Biochemist: How does a nanobody grip a largely helical surface where greasy side chains sit among glutamates and amides? It has to cover the former without stranding the latter away from water. The target is a YolD-like family protein from Priestia, possibly just one domain.

Target sequence: MNKQPEASQPLLTEEQMEQINFTLIEALHTNKQVYLTYYKNGHRITETGFIQFVDSLGNLFVFIDEVFELKNKMRLSELIDVRFV

Starting nanobody, numbered sequentially: QVQLVETGGGLVQPGGSLRLSCTASGFSVSKYFMYWVRQAPGKGLEWLSGIYGKGGRTSYARSVKGRFTISRDNAKNTLYLQMNSLQPDDTAVYFCVKEAPVLGGGGGMDYWGQGTQVTVSS

Here is the predicted structure of the unmutated complex.
């Protein structure tokens, strides 16, 4: 069991948001692989894959994981971290 | 009022170089994601290069990496694209873009310059 215990969804600092913004934008334009960490159902989940689409107004992005499963219901508001592999 | 003005386009022979400039007003180029994109005749938009954040991190499309260099001069509020080893396939209208942030931006809009024509022909 590698999930962290349930906790409140953390508030991101301005520096954290700026770093996520830069990494998302670069990943989207260059199709580079990322580690994606997000909050879901009280847990932090980390996955590896590629950013395919971002909709800031719709609070949504699309992600393809390393086994090429498309995930089209990902919420930007649930993001915790994005880093290049 | 946000305004982006591209200059420096023109006619150049294959193998030549050009430096494009994008002068910004109404915001600081150092605080936003800034990009160059181009549109060749009869083709869609192609993202070329971006410069991000206070540290000026850069990224390039594979098609231009090693030939094009993005930079900025924060004191002049100006973005540059140095283009070397130009070929006929680089012929396009080149635009600079201020991209809205994804998180924490309040749903702001991207802003585009008017574009500058680059023609590579012998």

Structural biologist: Every structure and outcome here is computed, with no measurement behind it.

Biochemist: Take Phe33Tyr in the binder's CDR1 with Pro101Tyr in CDR3. Phe33 rests against target Asn21, Phe22 and Ile25; Pro101 grazes target Asn21 and Ser56. Is this variant predicted to be the better binder?

Structural biologist: No, predicted worse, so the starting design remains the incumbent. No reliable pose emerges, and neither replacement can be blamed alone.

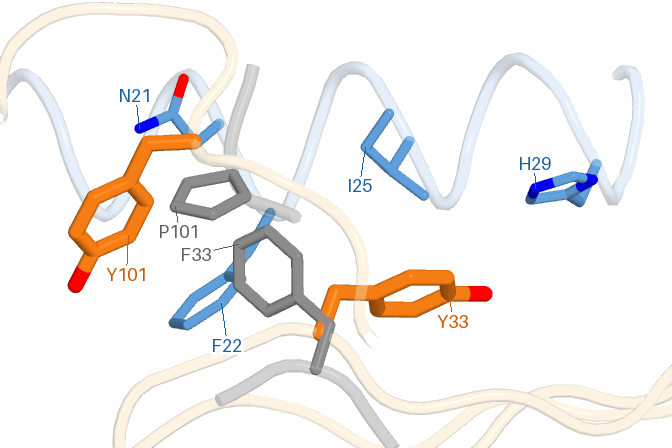
Phe33Tyr and Pro101Tyr, with old side chains gray, new ones orange, and target Asn21, Phe22, Ile25 and His29 blue. Throughout, dashed lines are the polar contacts of just the one model drawn; only those that persist from model to model count as bonds in the text.

Biochemist: Where does Phe33Asn, removing that same ring, land relative to the incumbent?

Structural biologist: Above it in the predictions, so it carries forward. Asn33 keeps only target Phe22, while binder Tyr35, Tyr52 and Lys54 gain contacts with target Phe22, Gln19 and Glu18, respectively. CDR3 loses some contact, but the smaller residue may let its neighbours settle closer.

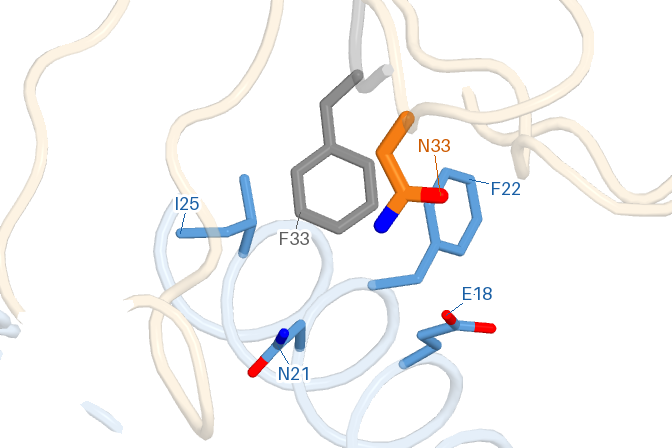
Phe33Asn with target Glu18, Asn21, Phe22 and Ile25.

Biochemist: In CDR2, Lys54 forms a salt bridge with target Glu18. Arg57 forms one with target Glu26, hydrogen-bonds to Thr23 and leans on Phe22. True or false: Lys54Ile with Arg57Ser binds less tightly.

Structural biologist: True, far less by prediction, with no dependable pose. Losing two positive partners for an acidic surface plausibly hurts, though their shares are unresolved.

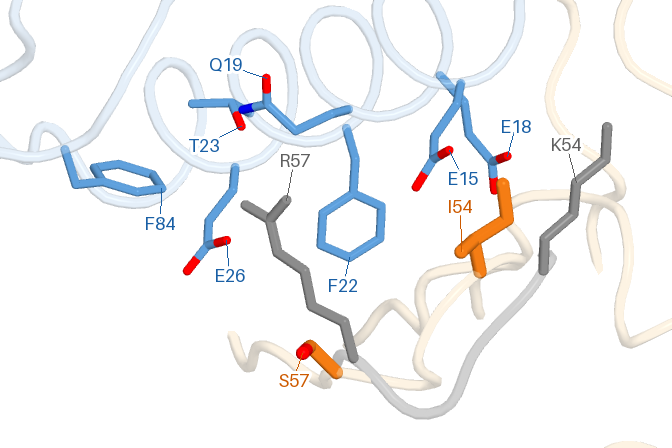
Lys54Ile and Arg57Ser with target Glu18, Phe22, Thr23 and Glu26.

Biochemist: CDR3's Leu103 nestles against target Met17, Ile20 and Leu76, with a backbone hydrogen bond to Asn21. True or false: Leu103Ala would favor binding.

Structural biologist: False; predicted binding falls sharply, and the pose is uncertain. A methyl group probably cannot fill that hydrophobic patch.

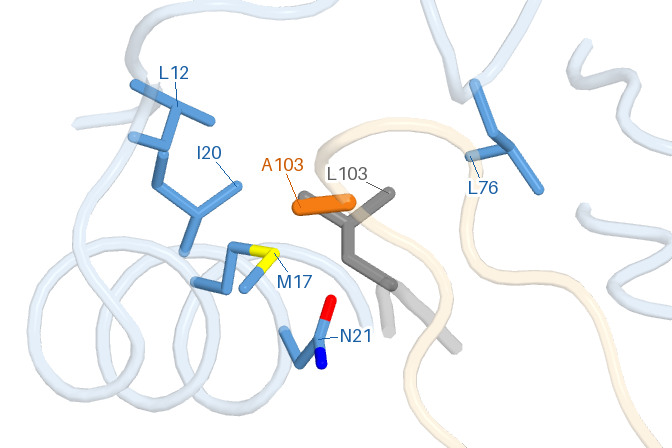
Leu103Ala with target Met17, Ile20, Asn21 and Leu76.

Biochemist: Its neighbour Val102 touches target Leu24, Ile25, Val54 and Leu76. Does Val102Ser compromise binding?

Structural biologist: Yes, it is predicted to. Serine makes a backbone hydrogen bond to target Asn21, but binder Leu103 loses its own, and valine's packing disappears. A hydroxyl seems a poor match for such oily surroundings.

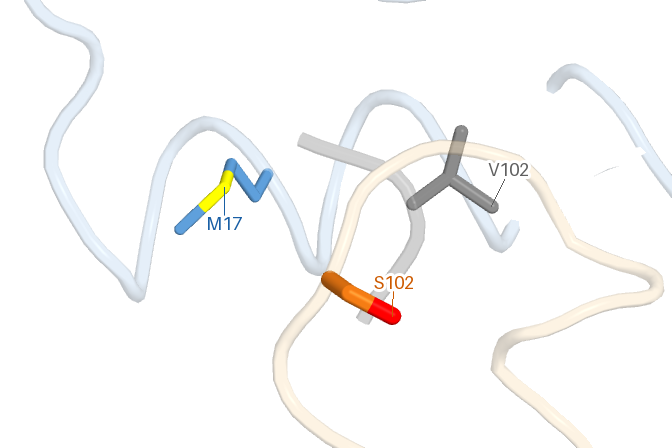
Val102Ser with target Met17, the old binder laid onto the new pose.

Biochemist: CDR3's Glu99 only brushes target Asn21 and Ile25, while Leu103 occupies its hydrophobic patch. Tighter or looser after Glu99Asp with Leu103Tyr?

Structural biologist: Looser, as modelled. Asp99 hydrogen-bonds to target Asn21. Tyr103 touches target Leu12, Met17 and Ile20 and bonds to Leu79's backbone, but leaves Leu76, and binder Val102 leaves target Ile25. The new bonds may not repay the lost packing.

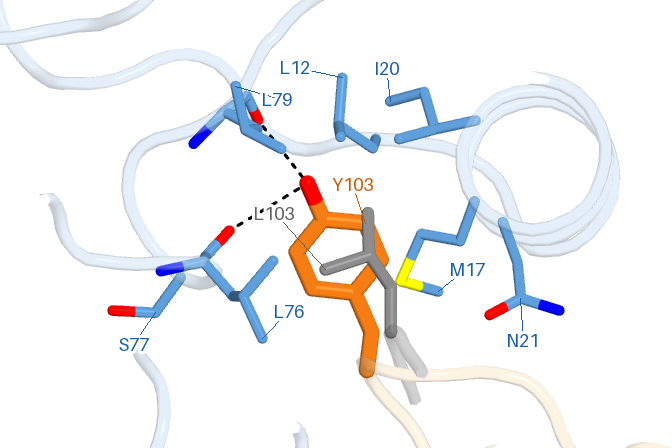
Leu103Tyr with target Leu12, Met17, Ile20, Leu76 and Leu79.

Biochemist: Gly50 in CDR2 scarcely reaches target Phe22. Is Gly50Leu predicted to be the better binder?

Structural biologist: No, predicted far worse, without a trustworthy pose. There may be no room for a bulky side chain here.

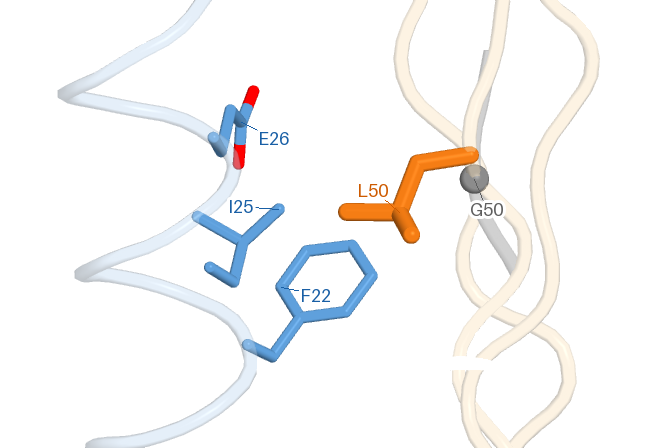
Gly50Leu with target Phe22, Ile25 and Glu26.

Biochemist: Binder Asn33 sits against target Phe22. Where does Asn33Arg land?

Structural biologist: Far below the incumbent in predicted binding, with no settled placement. Arginine's length or charge may disrupt the close fit around that ring.

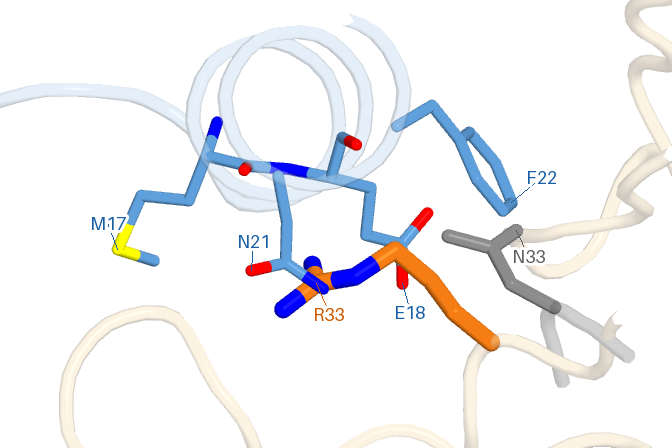
Asn33Arg with target Met17, Glu18, Asn21 and Phe22.

Biochemist: Return to Leu103, against target Met17, Ile20 and Leu76. True or false: Leu103Tyr alone binds less tightly than the incumbent.

Structural biologist: True, by prediction. Tyrosine retains only target Met17, and binder Val102 loses target Val54. Since alanine also fares badly, the patch seems to prefer leucine's size and shape.

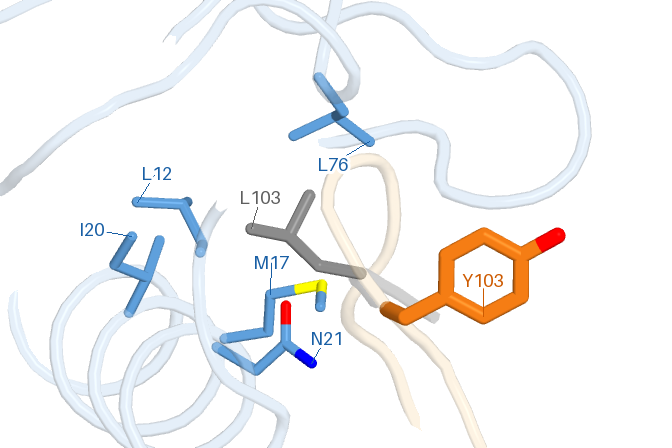
Leu103Tyr with target Leu12, Met17, Ile20 and Leu76.

Biochemist: True or false: Asn33Asp, changing the amide beside target Phe22 to a carboxylate, would favor binding.

Structural biologist: False; it is expected to disfavor it. Asp33 merely skims target Asn21 and Phe22, and binder Tyr35 shifts from target Phe22 and Ile25 to His29. Size hardly changes, so charge is the likely problem, perhaps through nearby target Glu18.

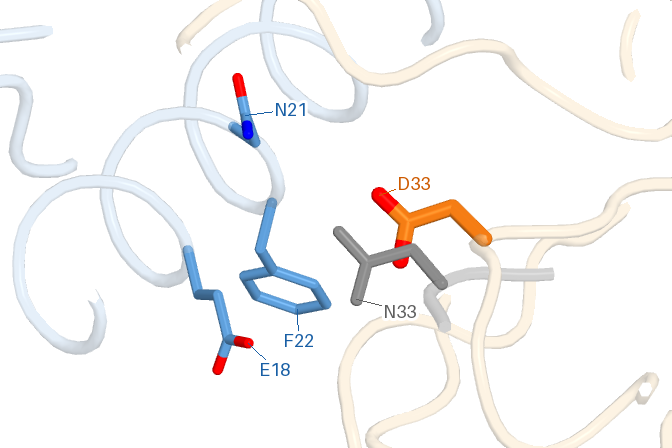
Asn33Asp with target Glu18, Asn21 and Phe22.

Biochemist: Binder Arg57 engages target Phe22, Thr23 and Glu26. Does Arg57Tyr compromise binding?

Structural biologist: Yes, severely in the prediction, leaving no convincing pose. A rigid, neutral ring probably cannot reproduce arginine's flexible reach and polar bonding.

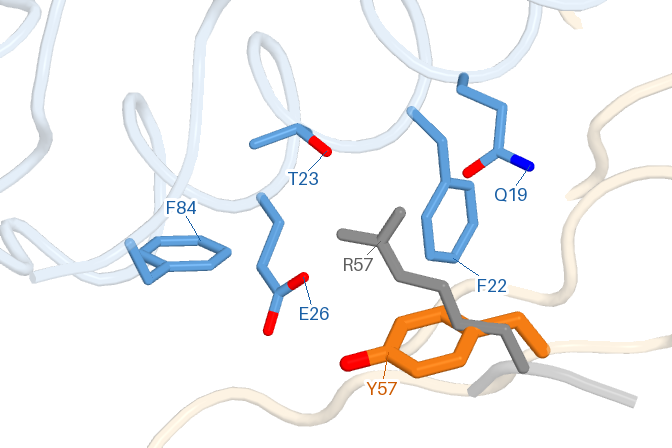
Arg57Tyr laid onto the earlier design's pose, with target Gln19, Phe22, Thr23 and Glu26.

Biochemist: CDR2's Tyr52 lies against target Glu18, Gln19 and Phe22, the ring that binder Asn33 also touches. Tighter or looser after Asn33Asp with Tyr52Phe?

Structural biologist: Much looser, as computed. Asn33Asp alone costs less, suggesting that Tyr52Phe adds harm in this pairing, but there is no reliable pose to explain how.

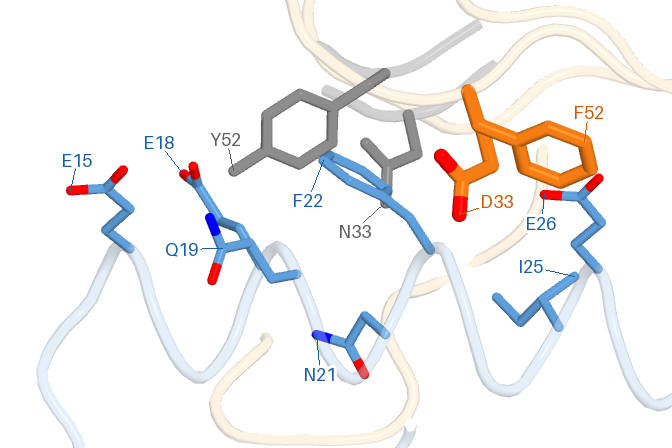
Asn33Asp and Tyr52Phe with target Glu18, Gln19, Asn21 and Phe22.

Biochemist: Tyr52Ser removes that tyrosine's ring, and Glu99Leu replaces the acid grazing target Asn21 and Ile25. Is the combined variant predicted to be the better binder?

Structural biologist: Yes, predicted far better, and it becomes the incumbent. Ser52 keeps target Phe22, and Leu99 settles against target Ile25. Binder Arg57 and Arg62 gain hydrogen bonds to the backbones of target Gln19 and Thr30, respectively. The salt bridges from binder Lys54 and Arg57 disappear, so they seem dispensable here. Serine may make room while leucine supplies a nonpolar partner, but neither replacement is isolated.

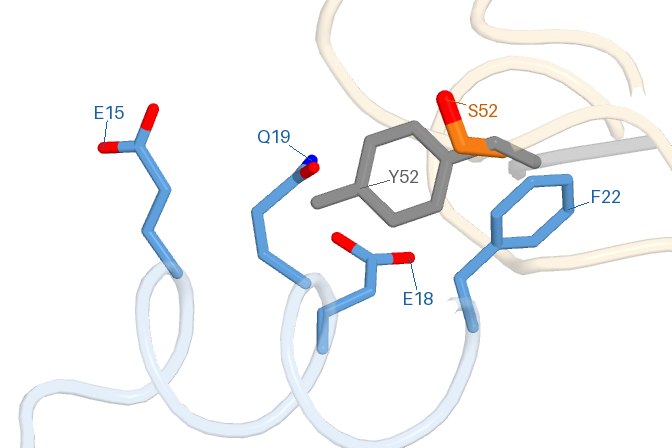
Tyr52Ser with target Glu15, Glu18, Gln19 and Phe22.

Biochemist: Tyr32 in CDR1 has no lasting contact with the target. Where does Tyr32Arg land against the new incumbent?

Structural biologist: On par in the predictions, so it is not kept. Arg32 only just reaches target Glu14, probably too loosely for the opposite charges to matter.

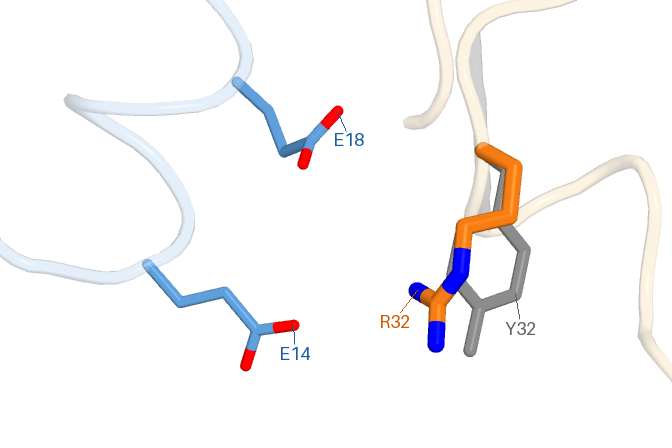
Tyr32Arg with target Glu14 and Glu18.

Biochemist: Binder Lys54 now touches target Glu15 and makes a backbone hydrogen bond to Gln19. True or false: Lys54Ser binds less tightly.

Structural biologist: False; predicted binding is roughly equal, and lysine stays. Serine keeps that bond and adds hydrogen bonding to target Glu18, while binder Arg62 loses its bond to target Thr30. These changes may cancel.

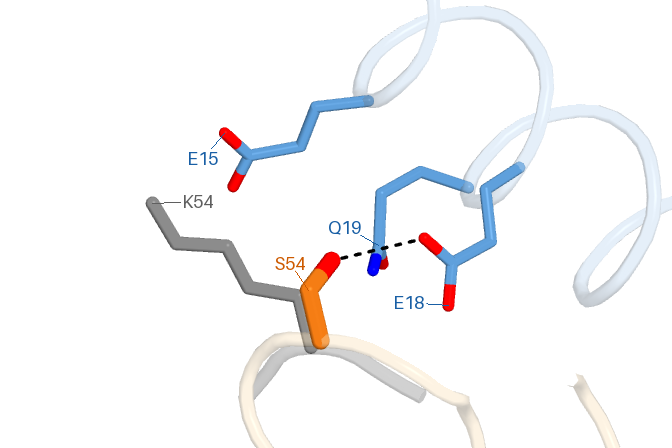
Lys54Ser with target Glu15, Glu18 and Gln19.

Biochemist: Binder Arg57 now bonds to target Gln19 and Thr23 while touching Phe22; Leu103 contacts target Met17, Ile20, Asn21 and Leu76. True or false: Arg57Leu with Leu103Thr would favor binding.

Structural biologist: False; modelled binding weakens. Leu57 keeps target Phe22 but loses the hydrogen bonds. Thr103 bonds to target Asn21 and keeps Leu76, but gives up Met17 and Ile20. Either loss could be responsible.

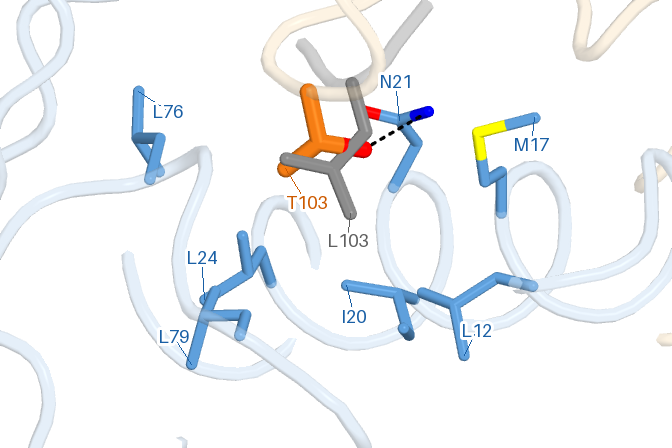
Leu103Thr with target Met17, Ile20, Asn21 and Leu76.

Biochemist: Binder Tyr32 still lacks a steady partner, and CDR2's Ile51 hardly meets target Phe22. Does Tyr32Asn with Ile51Trp compromise binding?

Structural biologist: No, it is predicted to match the incumbent, which stays. Neither new residue engages the target more than the old one, which probably explains the tolerance.

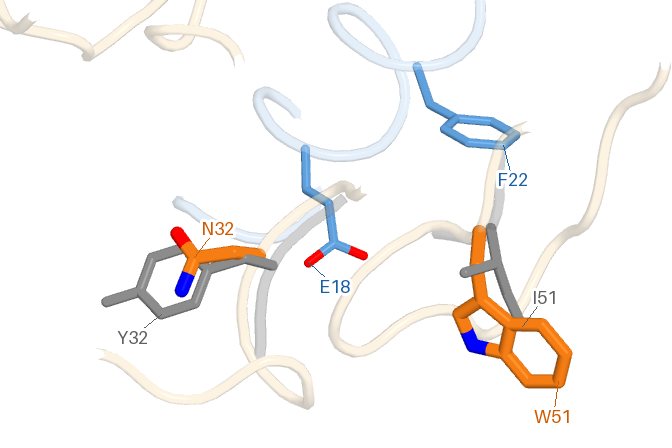
Tyr32Asn and Ile51Trp with target Glu18 and Phe22.

Biochemist: Which design comes out best overall?

Structural biologist: The one carrying Phe33Asn, Tyr52Ser and Glu99Leu. It is predicted to bind far better than the start, with moderate confidence in its interface.

Final sequence: QVQLVETGGGLVQPGGSLRLSCTASGFSVSKYNMYWVRQAPGKGLEWLSGISGKGGRTSYARSVKGRFTISRDNAKNTLYLQMNSLQPDDTAVYFCVKLAPVLGGGGGMDYWGQGTQVTVSS

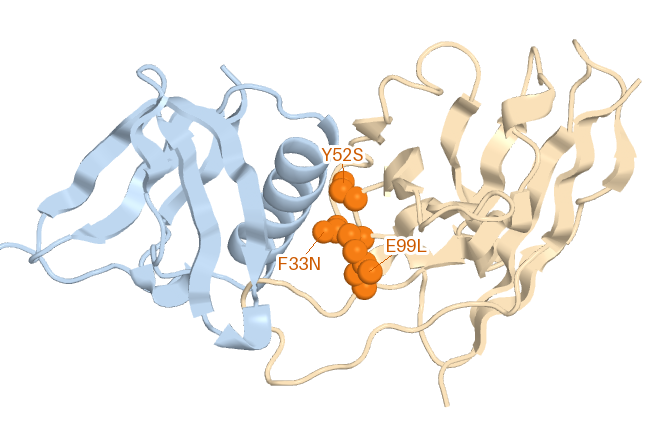
The final complex, with the target pale blue, the binder pale orange, and side chains that differ from the start as orange spheres.

Biochemist: So what does this target want from a binder?

Structural biologist: The predictions favor aliphatic side chains in CDR3: Val102 against target Leu24, Val54 and Leu76, and Leu103 against target Met17, Ile20 and Leu76. Leu99, on target Ile25, is favored together with a small Ser52 beside target Phe22.

Around that ring they also favor a compact, neutral Asn33, which ends up bonded to target Glu18's backbone, and Arg57, which bonds to target Gln19 and Thr23. Binder Tyr35, Trp47 and Ser59 add packing, though no variant tests them. Binder positions 32, 51 and 54 tolerate some change in the final design.

They argue against charge at binder position 33, bulk at 50, tyrosine at 57, serine at 102, and anything much smaller or larger than leucine at 103. Despite the target's glutamates, close fit and well-placed hydrogen bonds appear to matter more than salt bridges.